# Reading substitutions in a minibinder against a trigger factor C-terminal domain-containing protein

The target is a trigger factor C-terminal domain-containing protein.

Target sequence: MQILEEVAKALNIDQEGLQKESLKTFLEKELRNTEAEIYKIAVKHGIRSILELDEKLKRREVTEEDIMDDFMELDYLESRKDKLLKVMEKIK

Starting binder: MSAKEQFDRVLGALERAREALKGLPPVQRLYGFIIEDMREAAEAGNEEQYRKLAALMYKVNSILYAQSDDPEVKKYLAEAMEALSQ

Predicted complex (target, then binder):
Amino acid sequence: MQILEEVAKALNIDQEGLQKESLKTFLEKELRNTEAEIYKIAVKHGIRSILELDEKLKRREVTEEDIMDDFMELDYLESRKDKLLKVMEKIK
Amino acid sequence: MSAKEQFDRVLGALERAREALKGLPPVQRLYGFIIEDMREAAEAGNEEQYRKLAALMYKVNSILYAQSDDPEVKKYLAEAMEALSQ
């Protein structure tokens, strides 16, 4: 908070507004980064979500060994995306 | 120790960990698929395939352990890892 207060004072802007806009900007950037990583995995496997990769596994179109790292990463990223969206709703 | 004997020893720990993952449906399903593939390899006496799957399962538990904030989930994942190490 000390640095945020110093920046607001130096730029002659509202501290509360700076805090809110800074958080929004950060969260929007994190969401875009998360979506970009999801997209890279999705293109690699020809899928739109972890549910489609799960379906390929159920149908034996891929093996656990071949997709494990991407499956675990995609699960993490989709969970992170959901958390980011929920947090962004709270600061609106 | 044979793949069948090893699987019989670890199955309980794996099923308990799988149940603990009920809040993570896609991951829980993957966990279950690995259990069934381990079972199939064990029943077929396929020692090489069983060993590969057991190593994969250990890696799954390790990753989930590092990611989880739930002490109960971490407990069962650790128990599964210990069982798989024996």

Every structure and change in binding described here is computed, not measured.

## 1. V27S and I63V

The starting binder, the first parent, has no reliably modelled position on the target, so its contacts are unknown. What do V27S in helix 2 and I63V in helix 3 do?

Prediction: The pair is neutral, and the parent stays. Both side chains shrink, and the binder's placement remains uncertain.

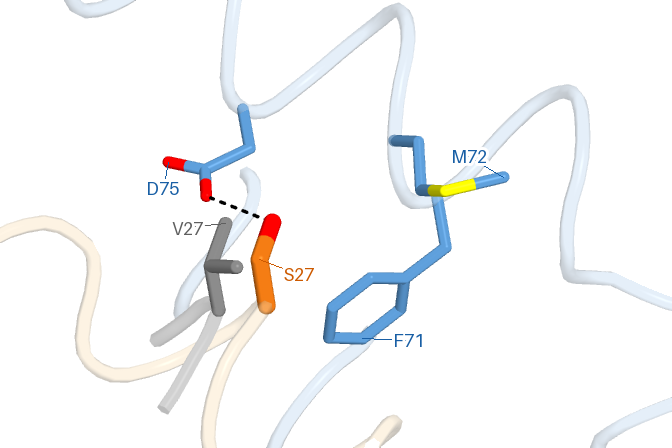
V27S is shown with the old side chain gray, the new one orange, and target Phe71, Met72 and Asp75 blue. The close-ups each come from a single predicted structure, whose polar contacts are dashed; the text counts only contacts that most of the models share.

## 2. R29E and L30F

Binder Arg29 and Leu30, in helix 2, have no dependable contacts. What if R29E reverses a charge while L30F adds an aromatic ring?

Prediction: The mutant is expected to hurt binding and is dropped. It also lacks a reliable pose, so contacts cannot explain the decline.

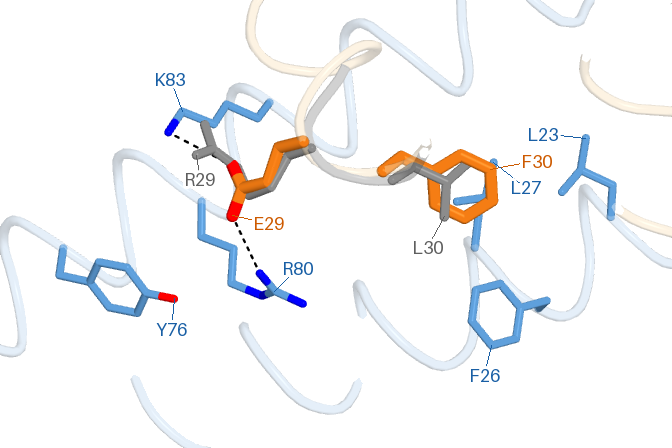
R29E and L30F appear with target Leu23, Phe26, Tyr76 and Arg80, the parent overlaid on the mutant's pose.

## 3. V27N and D37S

Neither Val27 nor Asp37 in binder helix 2 has an assignable partner. How does the binder fare when V27N adds polarity and D37S removes a charge?

Prediction: Predicted affinity is lower, so the parent is retained. The complex is too uncertain to suggest why.

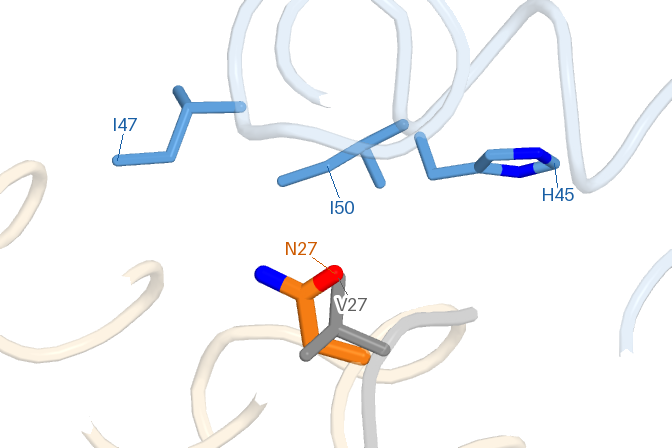
V27N is drawn with target His45, Ile47 and Ile50, the parent overlaid on the mutant's pose.

## 4. L64S

Binder Leu64 lies in helix 3, its contacts likewise unresolved. What follows when L64S makes it small and polar?

Prediction: The substitution is predicted to be neutral and is not kept. With neither design docking convincingly, this says little about the position.

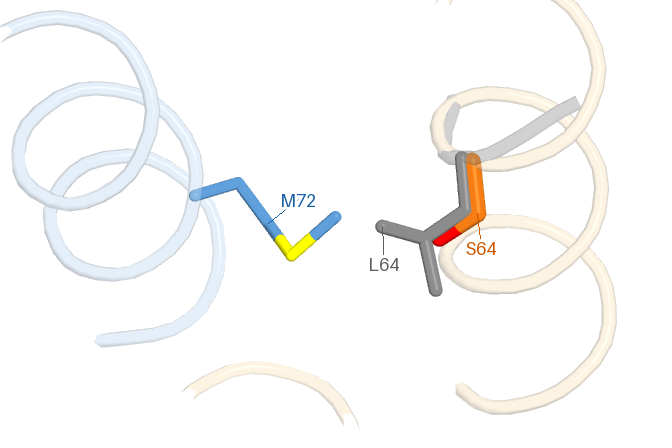
L64S is shown beside target Met72.

## 5. P26F

Binder Pro26, near the beginning of helix 2, has no established contacts. What does P26F do?

Prediction: Predicted affinity is far higher, and this mutant becomes the parent. The binder now takes a defined position, with its Phe26 against target Ile50, Phe71, Leu74 and Asp75, and a backbone hydrogen bond to Asp75. In this sequence, a large ring covering a mostly hydrophobic patch probably helps settle the complex.

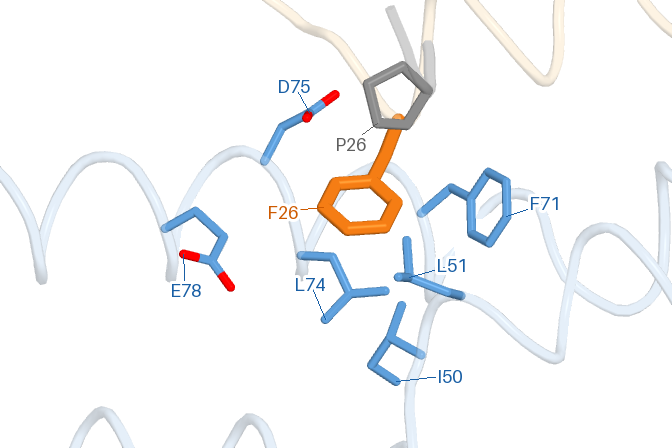
P26F is shown among target Ile50, Phe71, Leu74 and Asp75.

## 6. E40N and L56I

Binder Glu40 in helix 2 forms a salt bridge with target Arg60, while Leu56 in helix 3 rests against target Glu65. What is expected of E40N with L56I?

Prediction: The pair is predicted to be deleterious and is set aside. Asn40 has no lasting contact, while Ile56 touches target Glu65 and Met68. Binder Phe26 also shifts, losing its hydrogen bond. The missing salt bridge may be responsible, but the two effects cannot be separated.

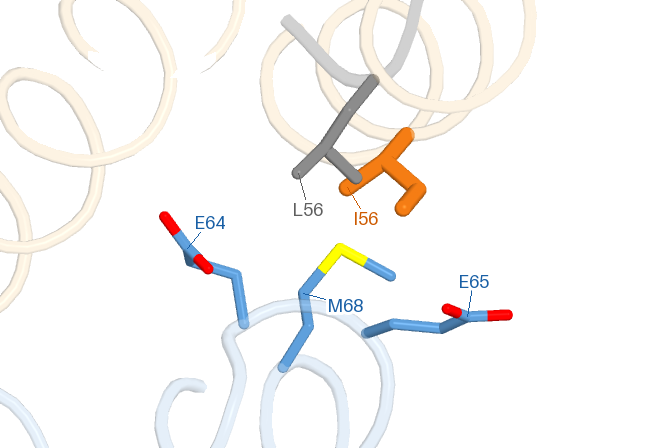
L56I appears with target Glu64, Glu65 and Met68.

## 7. L30F and D37R

Binder Leu30 nestles among target Glu64, Ile67, Met68 and Phe71, and binder Asp37 sits near the similarly charged Glu64. How does L30F with D37R compare?

Prediction: Predicted affinity is far lower, and the parent stands. Arg37 gains a salt bridge to target Glu64 but approaches the positive Arg60, while Phe30 loses contact with target Ile67. Charge repulsion or an awkward fit of the ring could each contribute here.

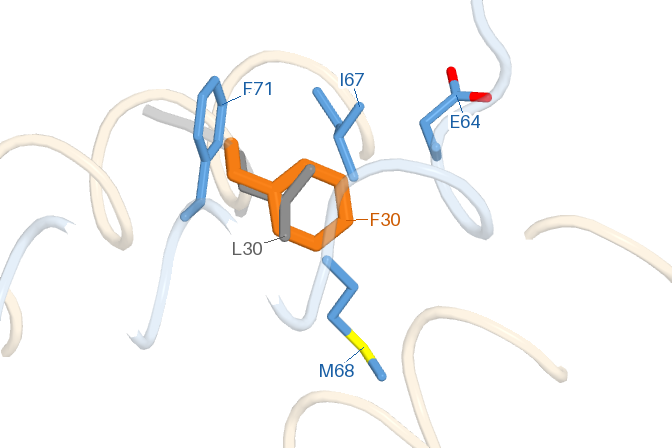
L30F is drawn with target Glu64, Ile67, Met68 and Phe71.

## 8. L24R and L30F

Binder Leu24, in the loop before helix 2, leans on target Asp75, and Leu30 still meets target Glu64, Ile67, Met68 and Phe71. What happens when L24R accompanies L30F?

Prediction: The pair is predicted to be beneficial, and both substitutions are carried forward. Arg24 forms a salt bridge with target Asp75 and a hydrogen bond to the Met72 backbone. Phe30 contacts target Leu57, Glu64, Met68, Phe71 and Met72, while binder Phe26 trades target Leu74 and Asp75 for Leu51 and Asp54. Arginine plausibly suits an acidic neighbor better than leucine does, though the gain belongs to the pair.

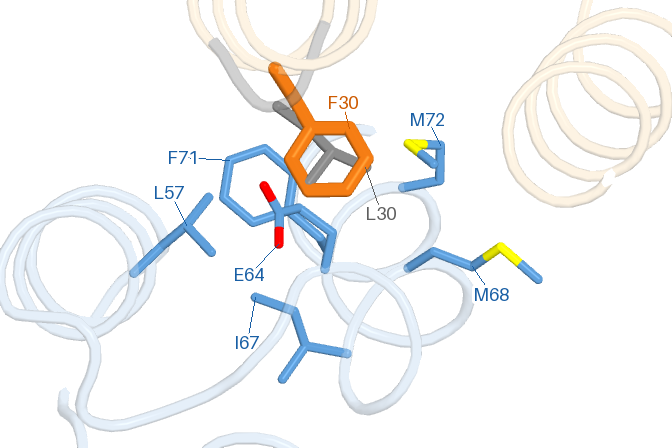
L30F is shown with target Leu57, Glu64, Met68, Phe71 and Met72.

## 9. R24N

Binder Arg24 now engages target Asp75 and the Met72 backbone. What if R24N puts a shorter, uncharged side chain there?

Prediction: The substitution is expected to hurt, so arginine stays. Asn24 hydrogen-bonds to Asp75 but loses the salt bridge and the backbone bond. Binder Ile63 also parts from target Asp69, and binder Gln67 from target Met72 and Tyr76. Arginine's charge and reach probably both matter.

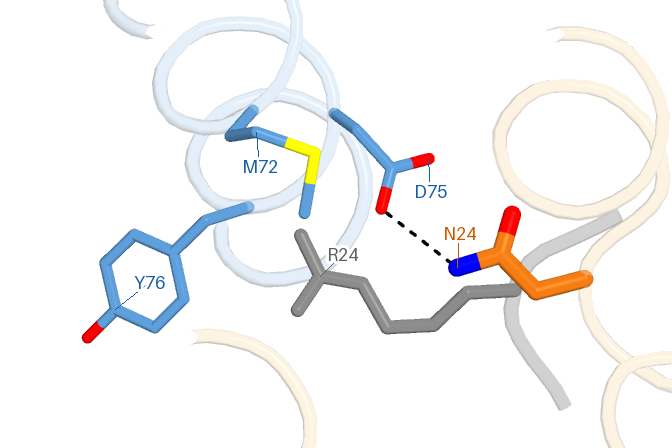
R24N appears with target Met72, Asp75 and Tyr76.

## 10. R24P and L64K

Binder Arg24 holds target Asp75 and Met72, and binder Leu64 also lies against Met72. What do R24P and L64K do together?

Prediction: They are predicted to be strongly deleterious and are discarded. Pro24 only grazes Asp75, while Lys64 keeps the Met72 contact and forms its own salt bridge to Asp75. Binder Val27, Ile63 and Gln67 lose contacts too. The new bridge apparently cannot replace arginine's interactions, although lysine may carry a cost of its own.

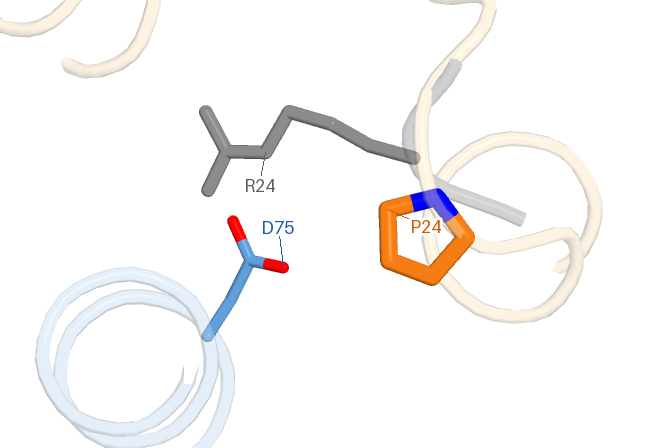
R24P is drawn with target Asp75, the parent overlaid on the mutant's pose.

## 11. R29V

Binder Arg29 makes a salt bridge with target Asp54 but also lies near the positive Lys58. What is the net effect of R29V?

Prediction: Predicted affinity is lower, and Arg29 is retained. Val29 scarcely reaches either residue, suggesting that the salt bridge is worth more than relief from the nearby like charge.

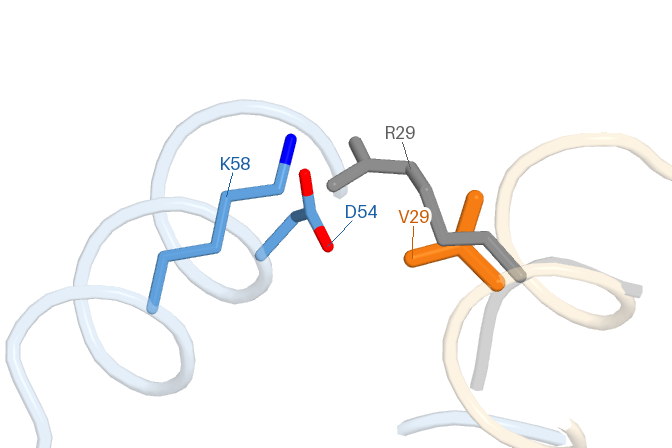
R29V is shown with target Asp54 and Lys58.

## 12. R18K

Binder Arg18, in helix 1, makes no persistent contact with the target. How does R18K fare?

Prediction: Predicted affinity is essentially unchanged, and the parent stays. Lys18 finds no steady partner either, as fits a conservative substitution away from the interface.

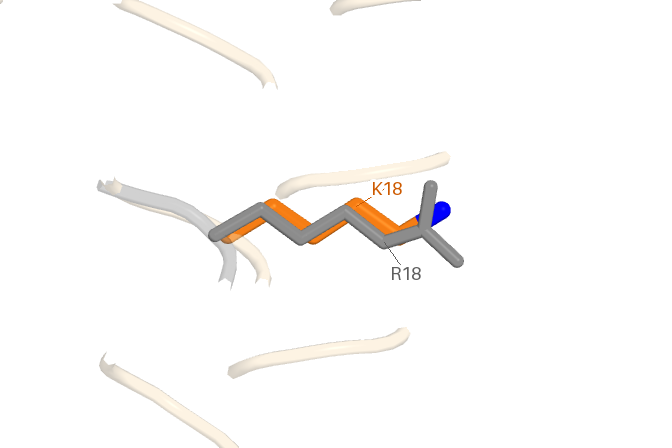
R18K is shown with no target residue near enough to draw.

## 13. L56A

Binder Leu56 now touches target Glu65 and Met68. What happens when L56A trims it to a methyl group?

Prediction: The substitution is predicted to be neutral and is not adopted. Ala56 merely brushes Met68, while binder Lys59 gains a salt bridge to target Asp69. Either leucine contributes little or the new bridge offsets its loss.

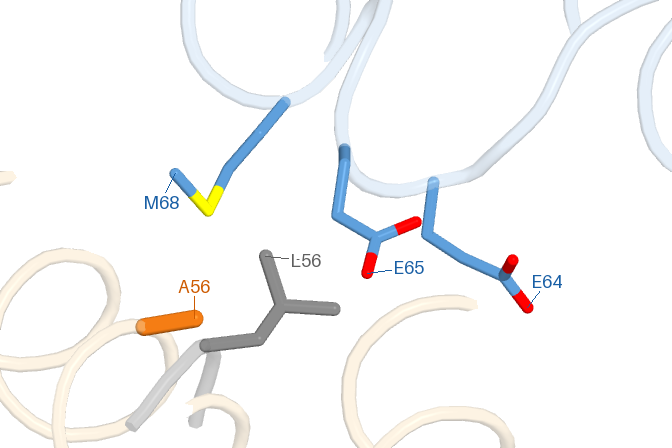
L56A appears with target Glu64, Glu65 and Met68.

## 14. F33M and D37R

In binder helix 2, Phe33 skims target Glu64, and Asp37 holds a negative charge near that same acid. What comes of F33M with D37R?

Prediction: The pair is expected to help, and the mutant becomes the parent. Met33 remains in marginal contact, while Arg37 forms salt bridges with target Glu64 and Glu65. Turning repulsion into attraction is a likely explanation, though neither substitution is tested alone. Unlike in mutant 7, Arg37 is not modelled close to target Arg60, so its value may depend on the surrounding binder residues.

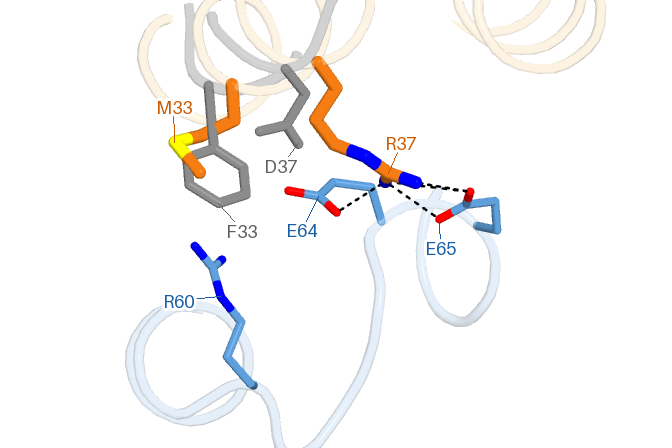
F33M and D37R are drawn with target Arg60, Glu64 and Glu65.

## 15. F26P and V60L

Binder Phe26 covers target Ile50, Leu51, Asp54 and Phe71, and binder Val60 in helix 3 touches target Met68. What if F26P restores proline alongside V60L?

Prediction: The combination is predicted to be neutral, so the parent remains. Pro26 keeps the Ile50 and Phe71 contacts, and Leu60 reaches both Met68 and Met72 of the target. Given the large effect in mutant 5, either the interactions acquired since make the ring dispensable or Leu60 compensates.

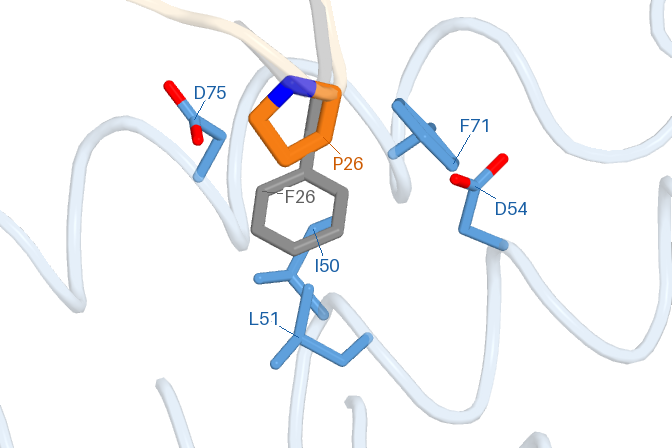
F26P is shown with target Ile50, Leu51, Asp54 and Phe71.

## 16. R29L

Binder Arg29 pairs with target Asp54 and lies along Lys58. What does R29L, a longer hydrophobic replacement than valine, do?

Prediction: It is predicted to be deleterious and is not kept. Leu29 holds no stable contact with the target. As with valine, losing the Asp54 salt bridge is the probable cause.

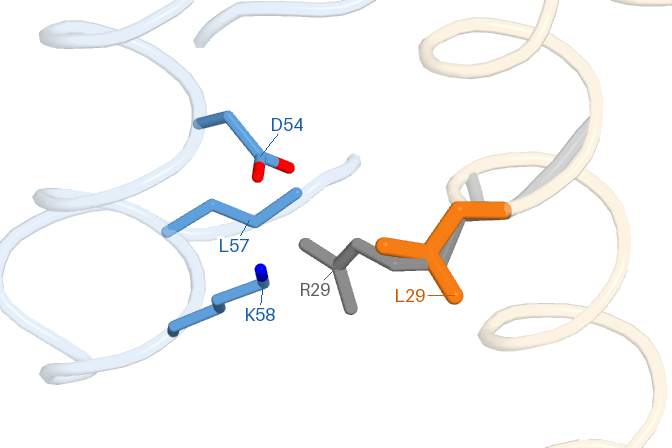
R29L appears with target Asp54, Leu57 and Lys58.

## 17. K59R

Binder Lys59, in helix 3, rests on target Met68. What is the effect of K59R?

Prediction: Predicted affinity is about the same, and lysine stays. Arg59 keeps the Met68 contact and adds a salt bridge to target Asp69. Lysine makes that bridge in several other mutants, so arginine may offer little that is new.

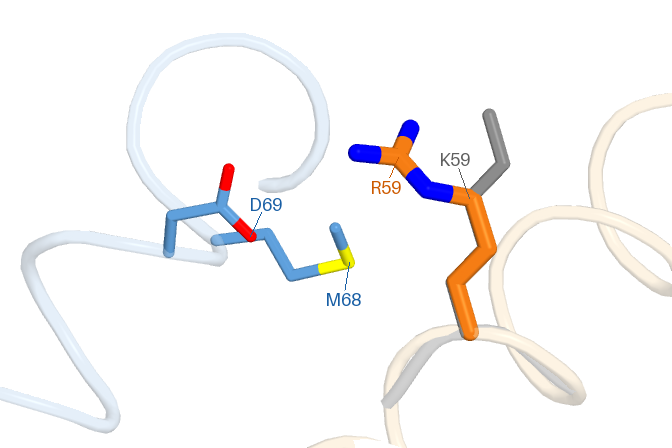
K59R is drawn with target Met68 and Asp69.

## What the target wants from a binder

The best design is mutant 14, with predicted affinity far above that of the start. It carries L24R, P26F, L30F, F33M and D37R.

Final binder: MSAKEQFDRVLGALERAREALKGRPFVQRFYGMIIERMREAAEAGNEEQYRKLAALMYKVNSILYAQSDDPEVKKYLAEAMEALSQ

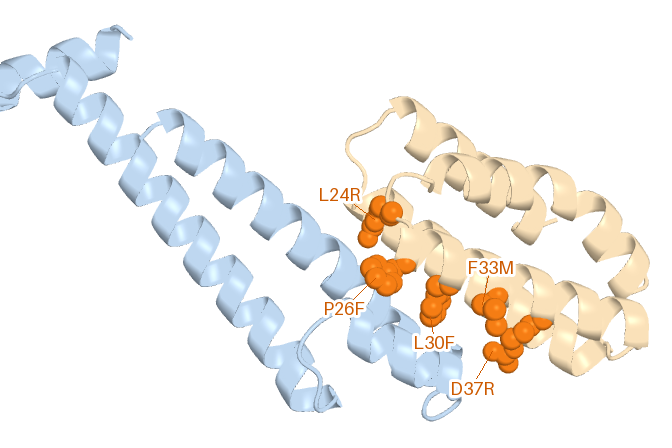
The final complex shows the target in pale blue, the binder in pale orange, and side chains that differ from the start as orange spheres.

The predictions favor hydrophobic coverage of target Met68, Phe71 and Met72, supplied by binder Val27 and Phe30 in helix 2 and Val60, Ile63 and Leu64 in helix 3. Binder Phe26 extends this to target Ile50 and Leu51, although proline is tolerated in the improved binder alongside Leu60.

Around that patch, they favor long, positive side chains facing the target's acids: binder Arg24 with Asp75, Arg29 with Asp54, and Arg37 with Glu64 and Glu65. Binder positions 18, 56 and 59 tolerate the single substitutions tried.

The predictions argue against shorter, uncharged residues at binder positions 24 and 29, and possibly against a positive charge near target Arg60. Phe30 and Arg37 each appear in both beneficial and deleterious mutants, so they are favored only in context, here together with Arg24 and Met33.